# Tuning a nanobody against a Clostridium GntR regulator

The target was a GntR family transcriptional regulator from Clostridium, or possibly just one domain of it. The binding site was a largely hydrophobic patch of helices and loops, including the N-terminus, with some charged residues mixed in. Every structure and every effect on binding described here came from computation, not measurement.

Target sequence: MLRVDPRSSTPIYKQIEFRIKELILKGALKSGEKLPSVREMAVLLTINPNTISKAYGNLEREGIIETLRGKGTFITANYKGSVDEKKMEYIREVLKTIILEASYSGIDKEEFINIVKQIFSEIRSEKV

Starting nanobody: EVQLVESGGGLVQAGGSLRLSCVASGILVSLNIMAWYRQPPGNERDWVATINGDKLLYADSVKGRFTVSRDNAKNTLYLQMNSLEPEDTATYYCWDVSNWIWGQGTLVTVSS

Residues are numbered sequentially along each chain, not by an antibody scheme. Each mutant was compared with the baseline, the best design up to that point.

## S to Y at position 98

In the nanobody's CDR3, S98 lay against target M1 and made a backbone-to-backbone hydrogen bond with target L2. Tyrosine was predicted to destabilize the complex. The mutant could not be placed with confidence, so crowding by the ring is only a guess.

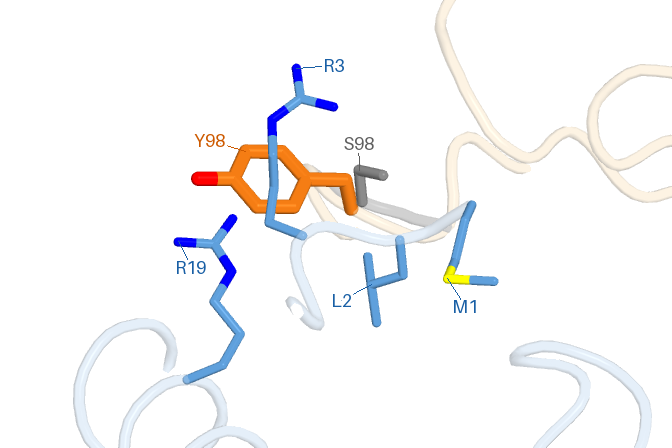
S to Y at position 98 near target M1, L2, R3 and R19, with the old side chain gray, the new one orange and the target blue. These views use one predicted model apiece and draw its polar contacts as dashes; some don't hold up in repeat predictions, and the text doesn't count them.

## N to S at position 52

N52, in CDR2, hydrogen-bonded to target T46. With serine, predicted binding was reduced. No reliable pose emerged, but the shorter side chain may have fallen short of its partner.

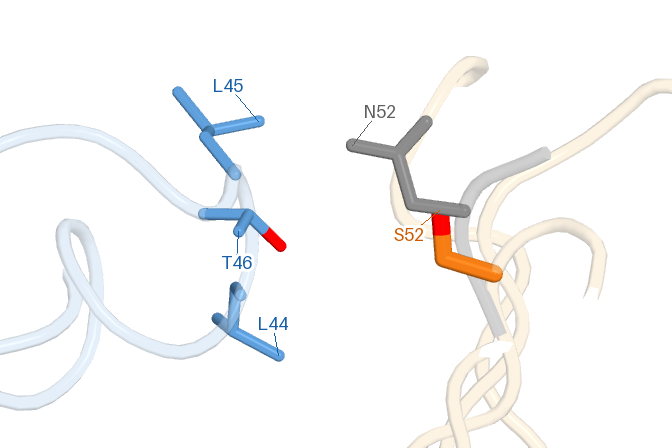
N to S at position 52, with target L44, L45 and T46.

## K to S at position 55, N to S at position 99

K55 in CDR2 rested on target T46, while N99 in CDR3 only grazed target M1, L23 and A28. The pair was predicted to destabilize the complex. The pose was uncertain, and neither swap could be singled out.

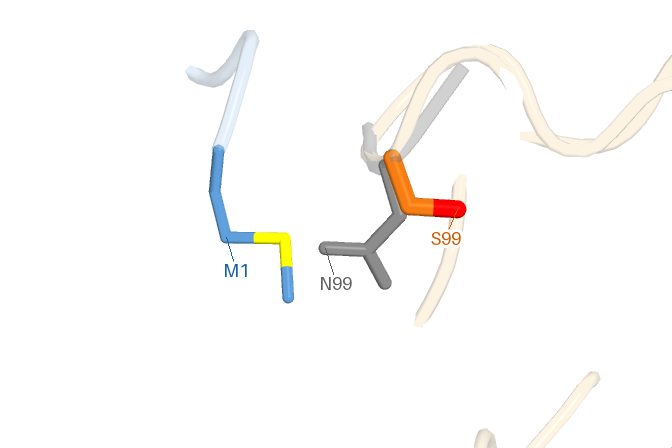
N to S at position 99, beside target M1.

## L to N at position 31

The CDR1 residue L31 made a backbone hydrogen bond to target R3. Asparagine improved predicted binding and entered the baseline. N31 had no consistent contact with the target, so the contacts did not explain the gain.

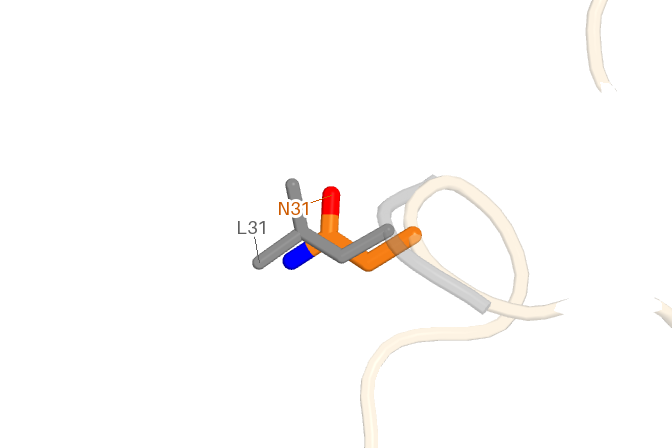
L to N at position 31, with no target residue near enough to draw.

## T to S at position 50

In the new baseline, T50 of CDR2 just brushed target L44. Serine was predicted to stabilize the complex and was carried forward. It lightly touched target V43 and L44, and losing a methyl group may have let that stretch of helix settle more comfortably.

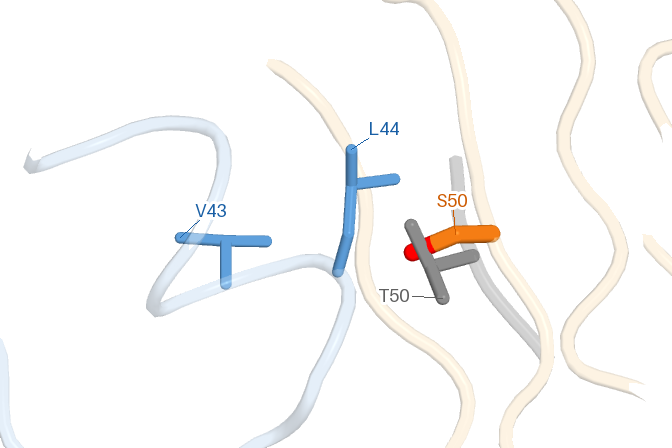
T to S at position 50, facing target V43 and L44.

## I to L at position 33

I33 in CDR1 sat against target L45. Predicted binding fell with leucine. The new side chain reached both target L44 and L45, but the nanobody's N52 lost a hydrogen bond to the L45 backbone. Different branching may have nudged the helix end out of register.

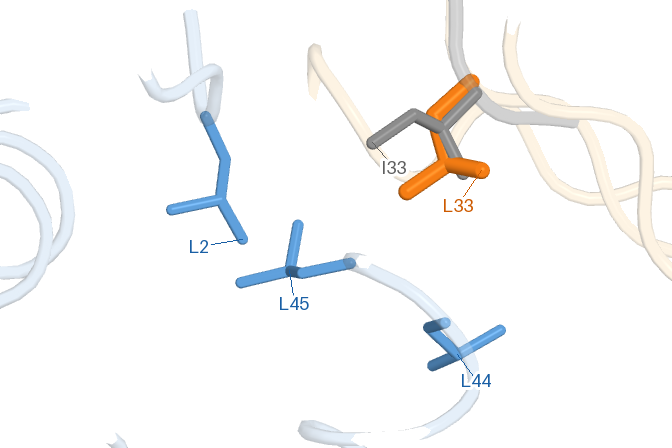
I to L at position 33, with target L2, L44 and L45.

## K to Y at position 55

This swap replaced the lysine resting on target T46. Predicted binding was essentially unchanged, and lysine stayed. Tyrosine leaned on the same threonine, suggesting that the contact did not need a positive charge.

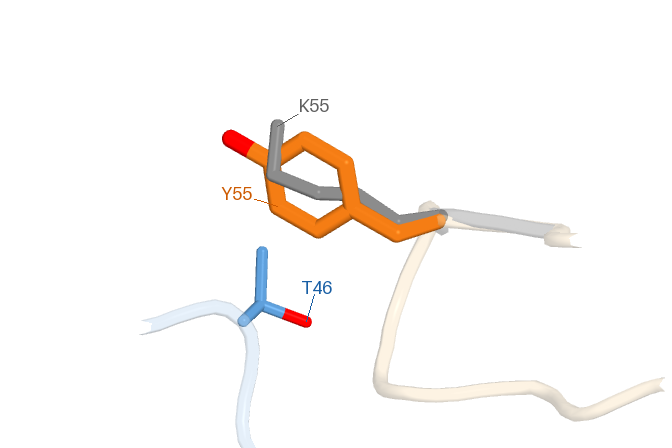
K to Y at position 55, beside target T46.

## N to D at position 99

The nanobody's N99 skimmed target M1, L23 and A28. Aspartate made no real difference to predicted binding, and the baseline stood. It kept the same faint contacts, so the added charge probably sat too far out to matter.

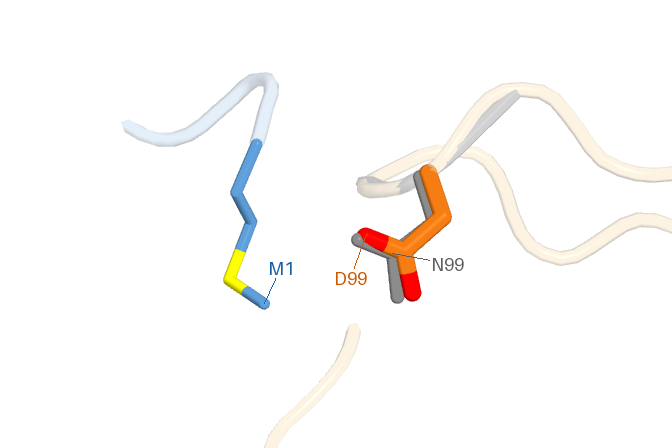
N to D at position 99, near target M1.

## N to V at position 52, L to M at position 57

Here N52 hydrogen-bonded to target T46 and to the backbone of L44 and L45. Its CDR2 neighbor L57 lay on target V43. Predicted binding dropped sharply. Methionine still covered V43, but valine only grazed L44 and T46. Its side chain cannot form hydrogen bonds, a plausible cause, although neither swap was tried alone.

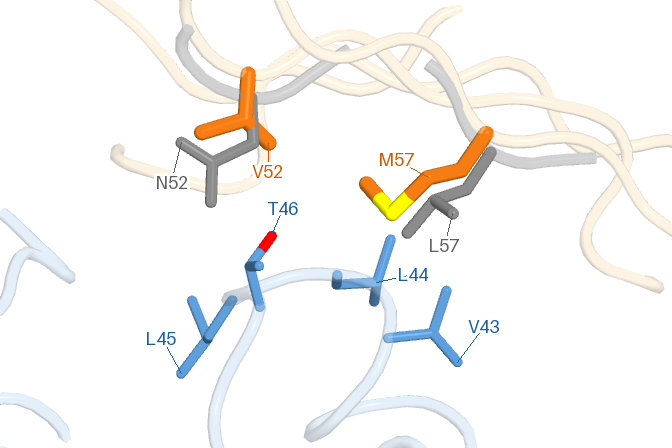
N to V at position 52 and L to M at position 57, with target V43, L44, L45 and T46.

## L to H at position 57, N to D at position 99

L57 covered target V43, and N99 was in slight contact with target M1, L23 and A28. Together the swaps were predicted to stabilize the complex, and both joined the baseline. Each new residue kept its predecessor's partners. Aspartate alone had been neutral, which pointed to histidine or the combination, though the contacts offered no clear reason.

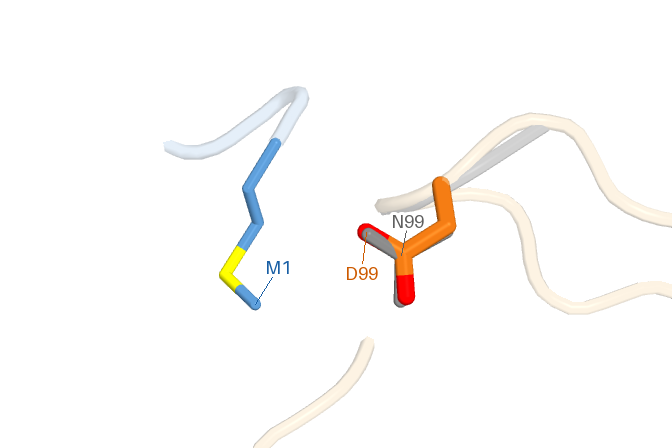
N to D at position 99, shown with target M1.

## D to R at position 99, W to F at position 100

D99 brushed target M1, L23 and A28. Next to it in CDR3, W100 nestled among target L2, L23, A28, L29, L35, P36 and M41 and hydrogen-bonded to E33. This mutant showed reduced predicted binding. Arginine kept the light contacts, while phenylalanine lost A28, M41 and the hydrogen bond. The smaller ring may have underfilled the pocket, but arginine could also have contributed.

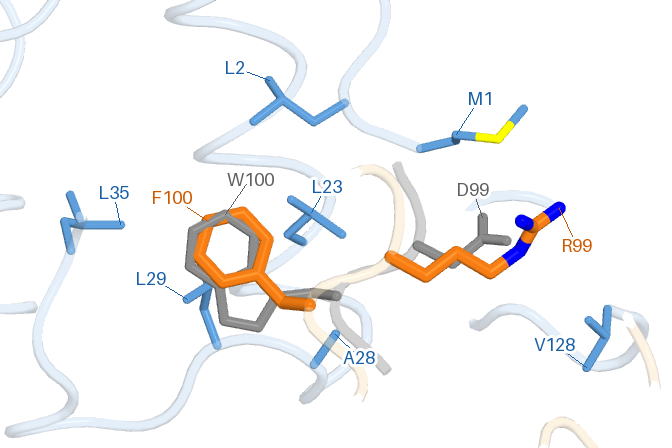
D to R at position 99 and W to F at position 100, with target M1, L2, L23, A28, L29, L35 and V128.

## N to S at position 52, I to L at position 101

N52 hydrogen-bonded to target T46 and the L45 backbone, and I101 in CDR3 grazed target V128. The two swaps were predicted to destabilize the complex. Serine lost both bonds, merely brushing L44 and T46, and leucine made no lasting contact. Serine had already been unfavorable alone, making it the likelier cause.

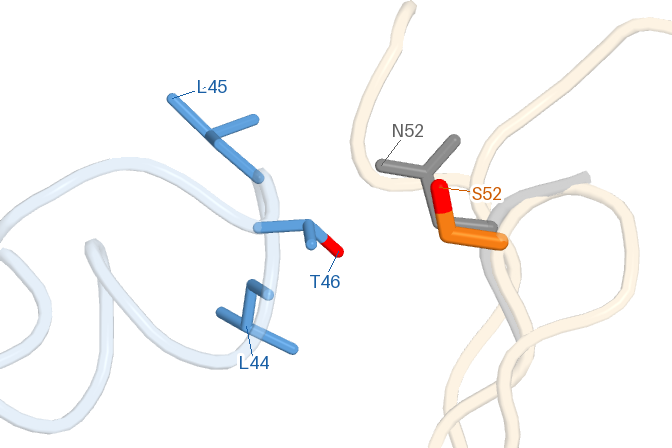
N to S at position 52, next to target L44, L45 and T46.

## W to L at position 100

The nanobody's tryptophan filled the hydrophobic pocket around target L23, L29 and L35 and bonded to E33. With leucine, predicted binding was greatly reduced. There was no trustworthy pose, but leucine presumably lacked both the bulk and the hydrogen-bond donor to replace the indole ring.

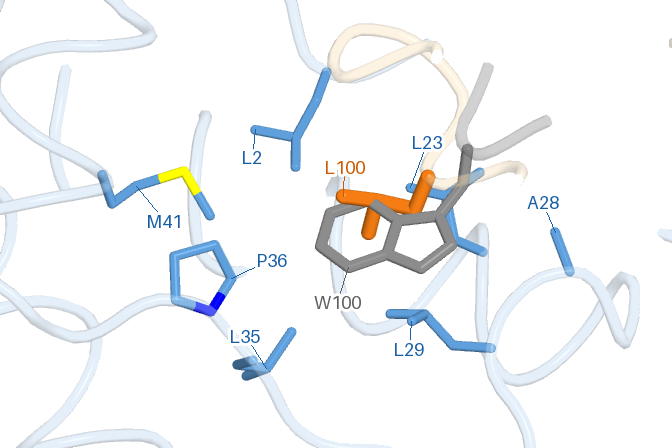
W to L at position 100, among target L2, L23, A28, L29, L35, P36 and M41.

## N to L at position 32

N32 in CDR1 made only glancing contact with target M1. Leucine left predicted binding about the same and was not kept. It touched M1 just as lightly, probably burying too little surface to help.

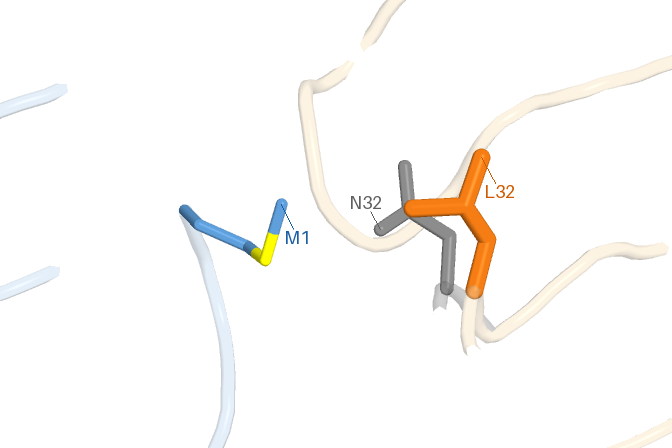
N to L at position 32, beside target M1.

## S to T at position 50, W to Y at position 100

S50 lightly touched target V43 and L44, while W100 occupied its pocket and bonded to target E33. This combination was predicted to destabilize the complex severely. Threonine pressed on L44, tyrosine retained only L2, L23 and L29, and the nanobody's N52 lost its bond to the L45 backbone. Both parts of the interface seemed disturbed.

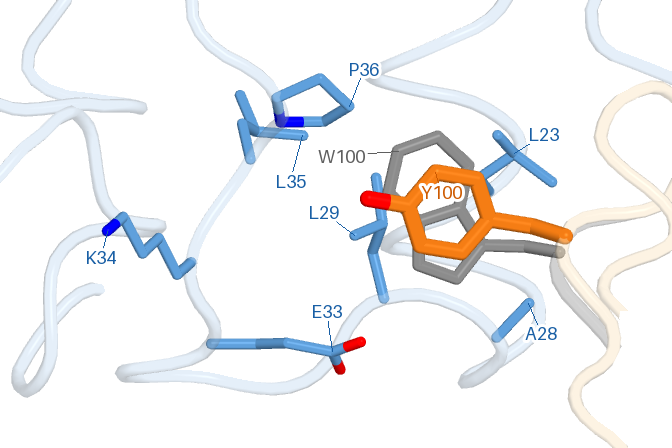
W to Y at position 100, with target L23, A28, L29, E33, K34, L35 and P36.

## W to Y at position 100

Here the tryptophan, with its pocket contacts and bond to target E33, was the only residue swapped. Predicted binding was reduced, though less than with threonine also at position 50. Tyrosine touched target L23, L29, L35 and P36 and hydrogen-bonded to the K34 backbone. That apparently did not make up for losing L2, A28, M41 and E33.

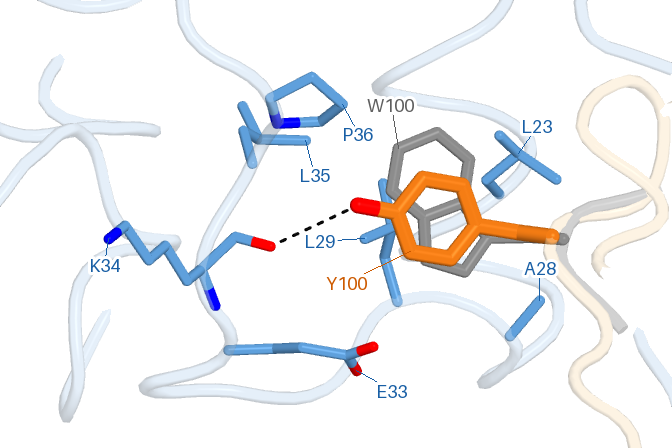
W to Y at position 100, amid target L23, A28, L29, E33, K34, L35 and P36.

## S to F at position 50

The nanobody's S50 sat in light contact with target V43 and L44. Phenylalanine caused a large fall in predicted binding. The ring packed against both, but the surrounding contacts shifted. In the nanobody's framework, W47 lost target V43, Y37 lost its hydrogen bond to target E40, and D46 came near that same negative charge. Nanobody I33 gained contact with target L44, and N52 traded its backbone partner L45 for L44. The ring probably demanded more room than the site offered.

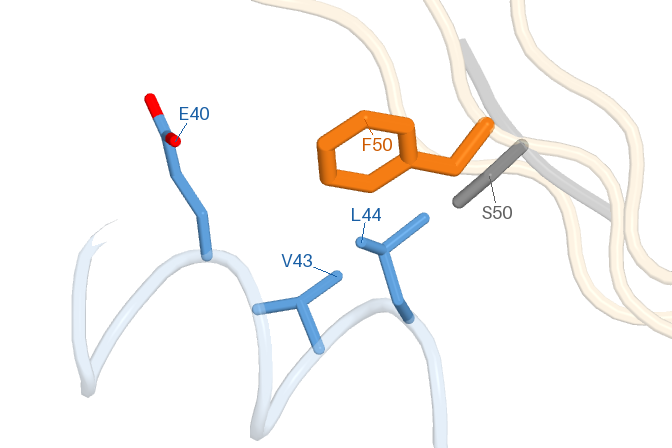
S to F at position 50, with target E40, V43 and L44.

## D to R at position 99, I to P at position 101

D99 skimmed target M1, L23 and A28, and I101 brushed target V128. The mutant was predicted to destabilize the complex strongly. Its pose was unreliable and the swaps could not be separated, though proline might have distorted the backbone beside the nanobody's W100.

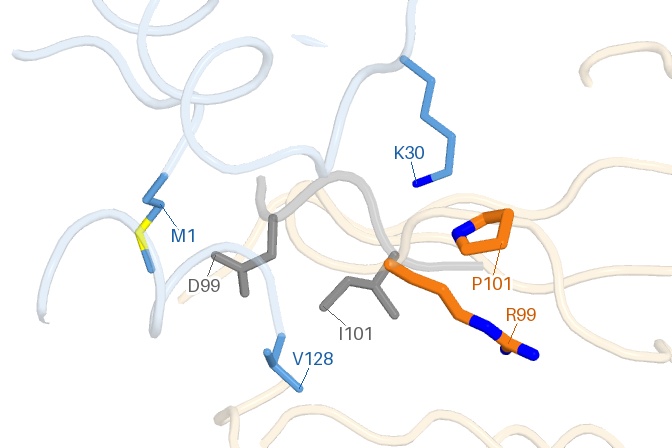
D to R at position 99 and I to P at position 101, laid onto the earlier design's pose, with target M1, K30 and V128.

## The resulting nanobody

The best design carried L to N at position 31, T to S at position 50, L to H at position 57 and N to D at position 99. Its predicted binding was much improved over the start, with moderate confidence in the modelled interface.

Final sequence: EVQLVESGGGLVQAGGSLRLSCVASGILVSNNIMAWYRQPPGNERDWVASINGDKLHYADSVKGRFTVSRDNAKNTLYLQMNSLEPEDTATYYCWDVSDWIWGQGTLVTVSS

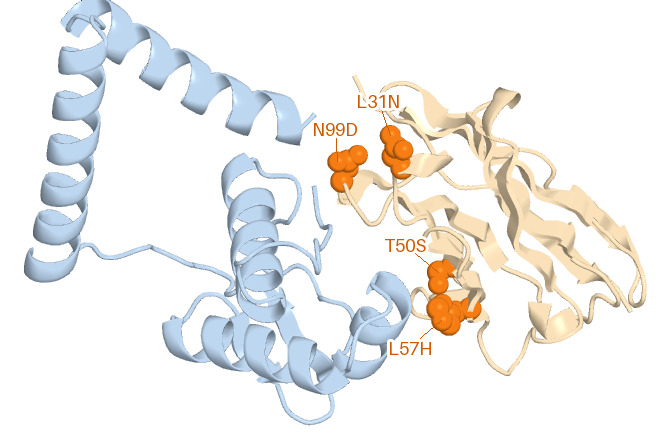
The whole final complex, with the target pale blue, the nanobody pale orange and side chains that differ from the start as orange spheres.

## What this target wants

The predictions favored tryptophan at nanobody position 100, filling the hydrophobic pocket and bonding to target E33, and asparagine at 52, bonding to target T46 and the L45 backbone. Around target V43 to L45, they favored a small serine at nanobody position 50, isoleucine at 33 and histidine at 57, the last tested only alongside aspartate at 99. Serine was preferred over tyrosine at 98, and asparagine over leucine at 31.

Nanobody W47, W95 and V97 supplied further hydrophobic packing, while Y37 and E44 paired with target E40 and K34, respectively, but none was varied. Nanobody positions 32, 55 and 99 each tolerated a swap. The predictions argued against smaller residues at 100, bulk at 50, losing the amide at 52 and, less certainly, proline at 101.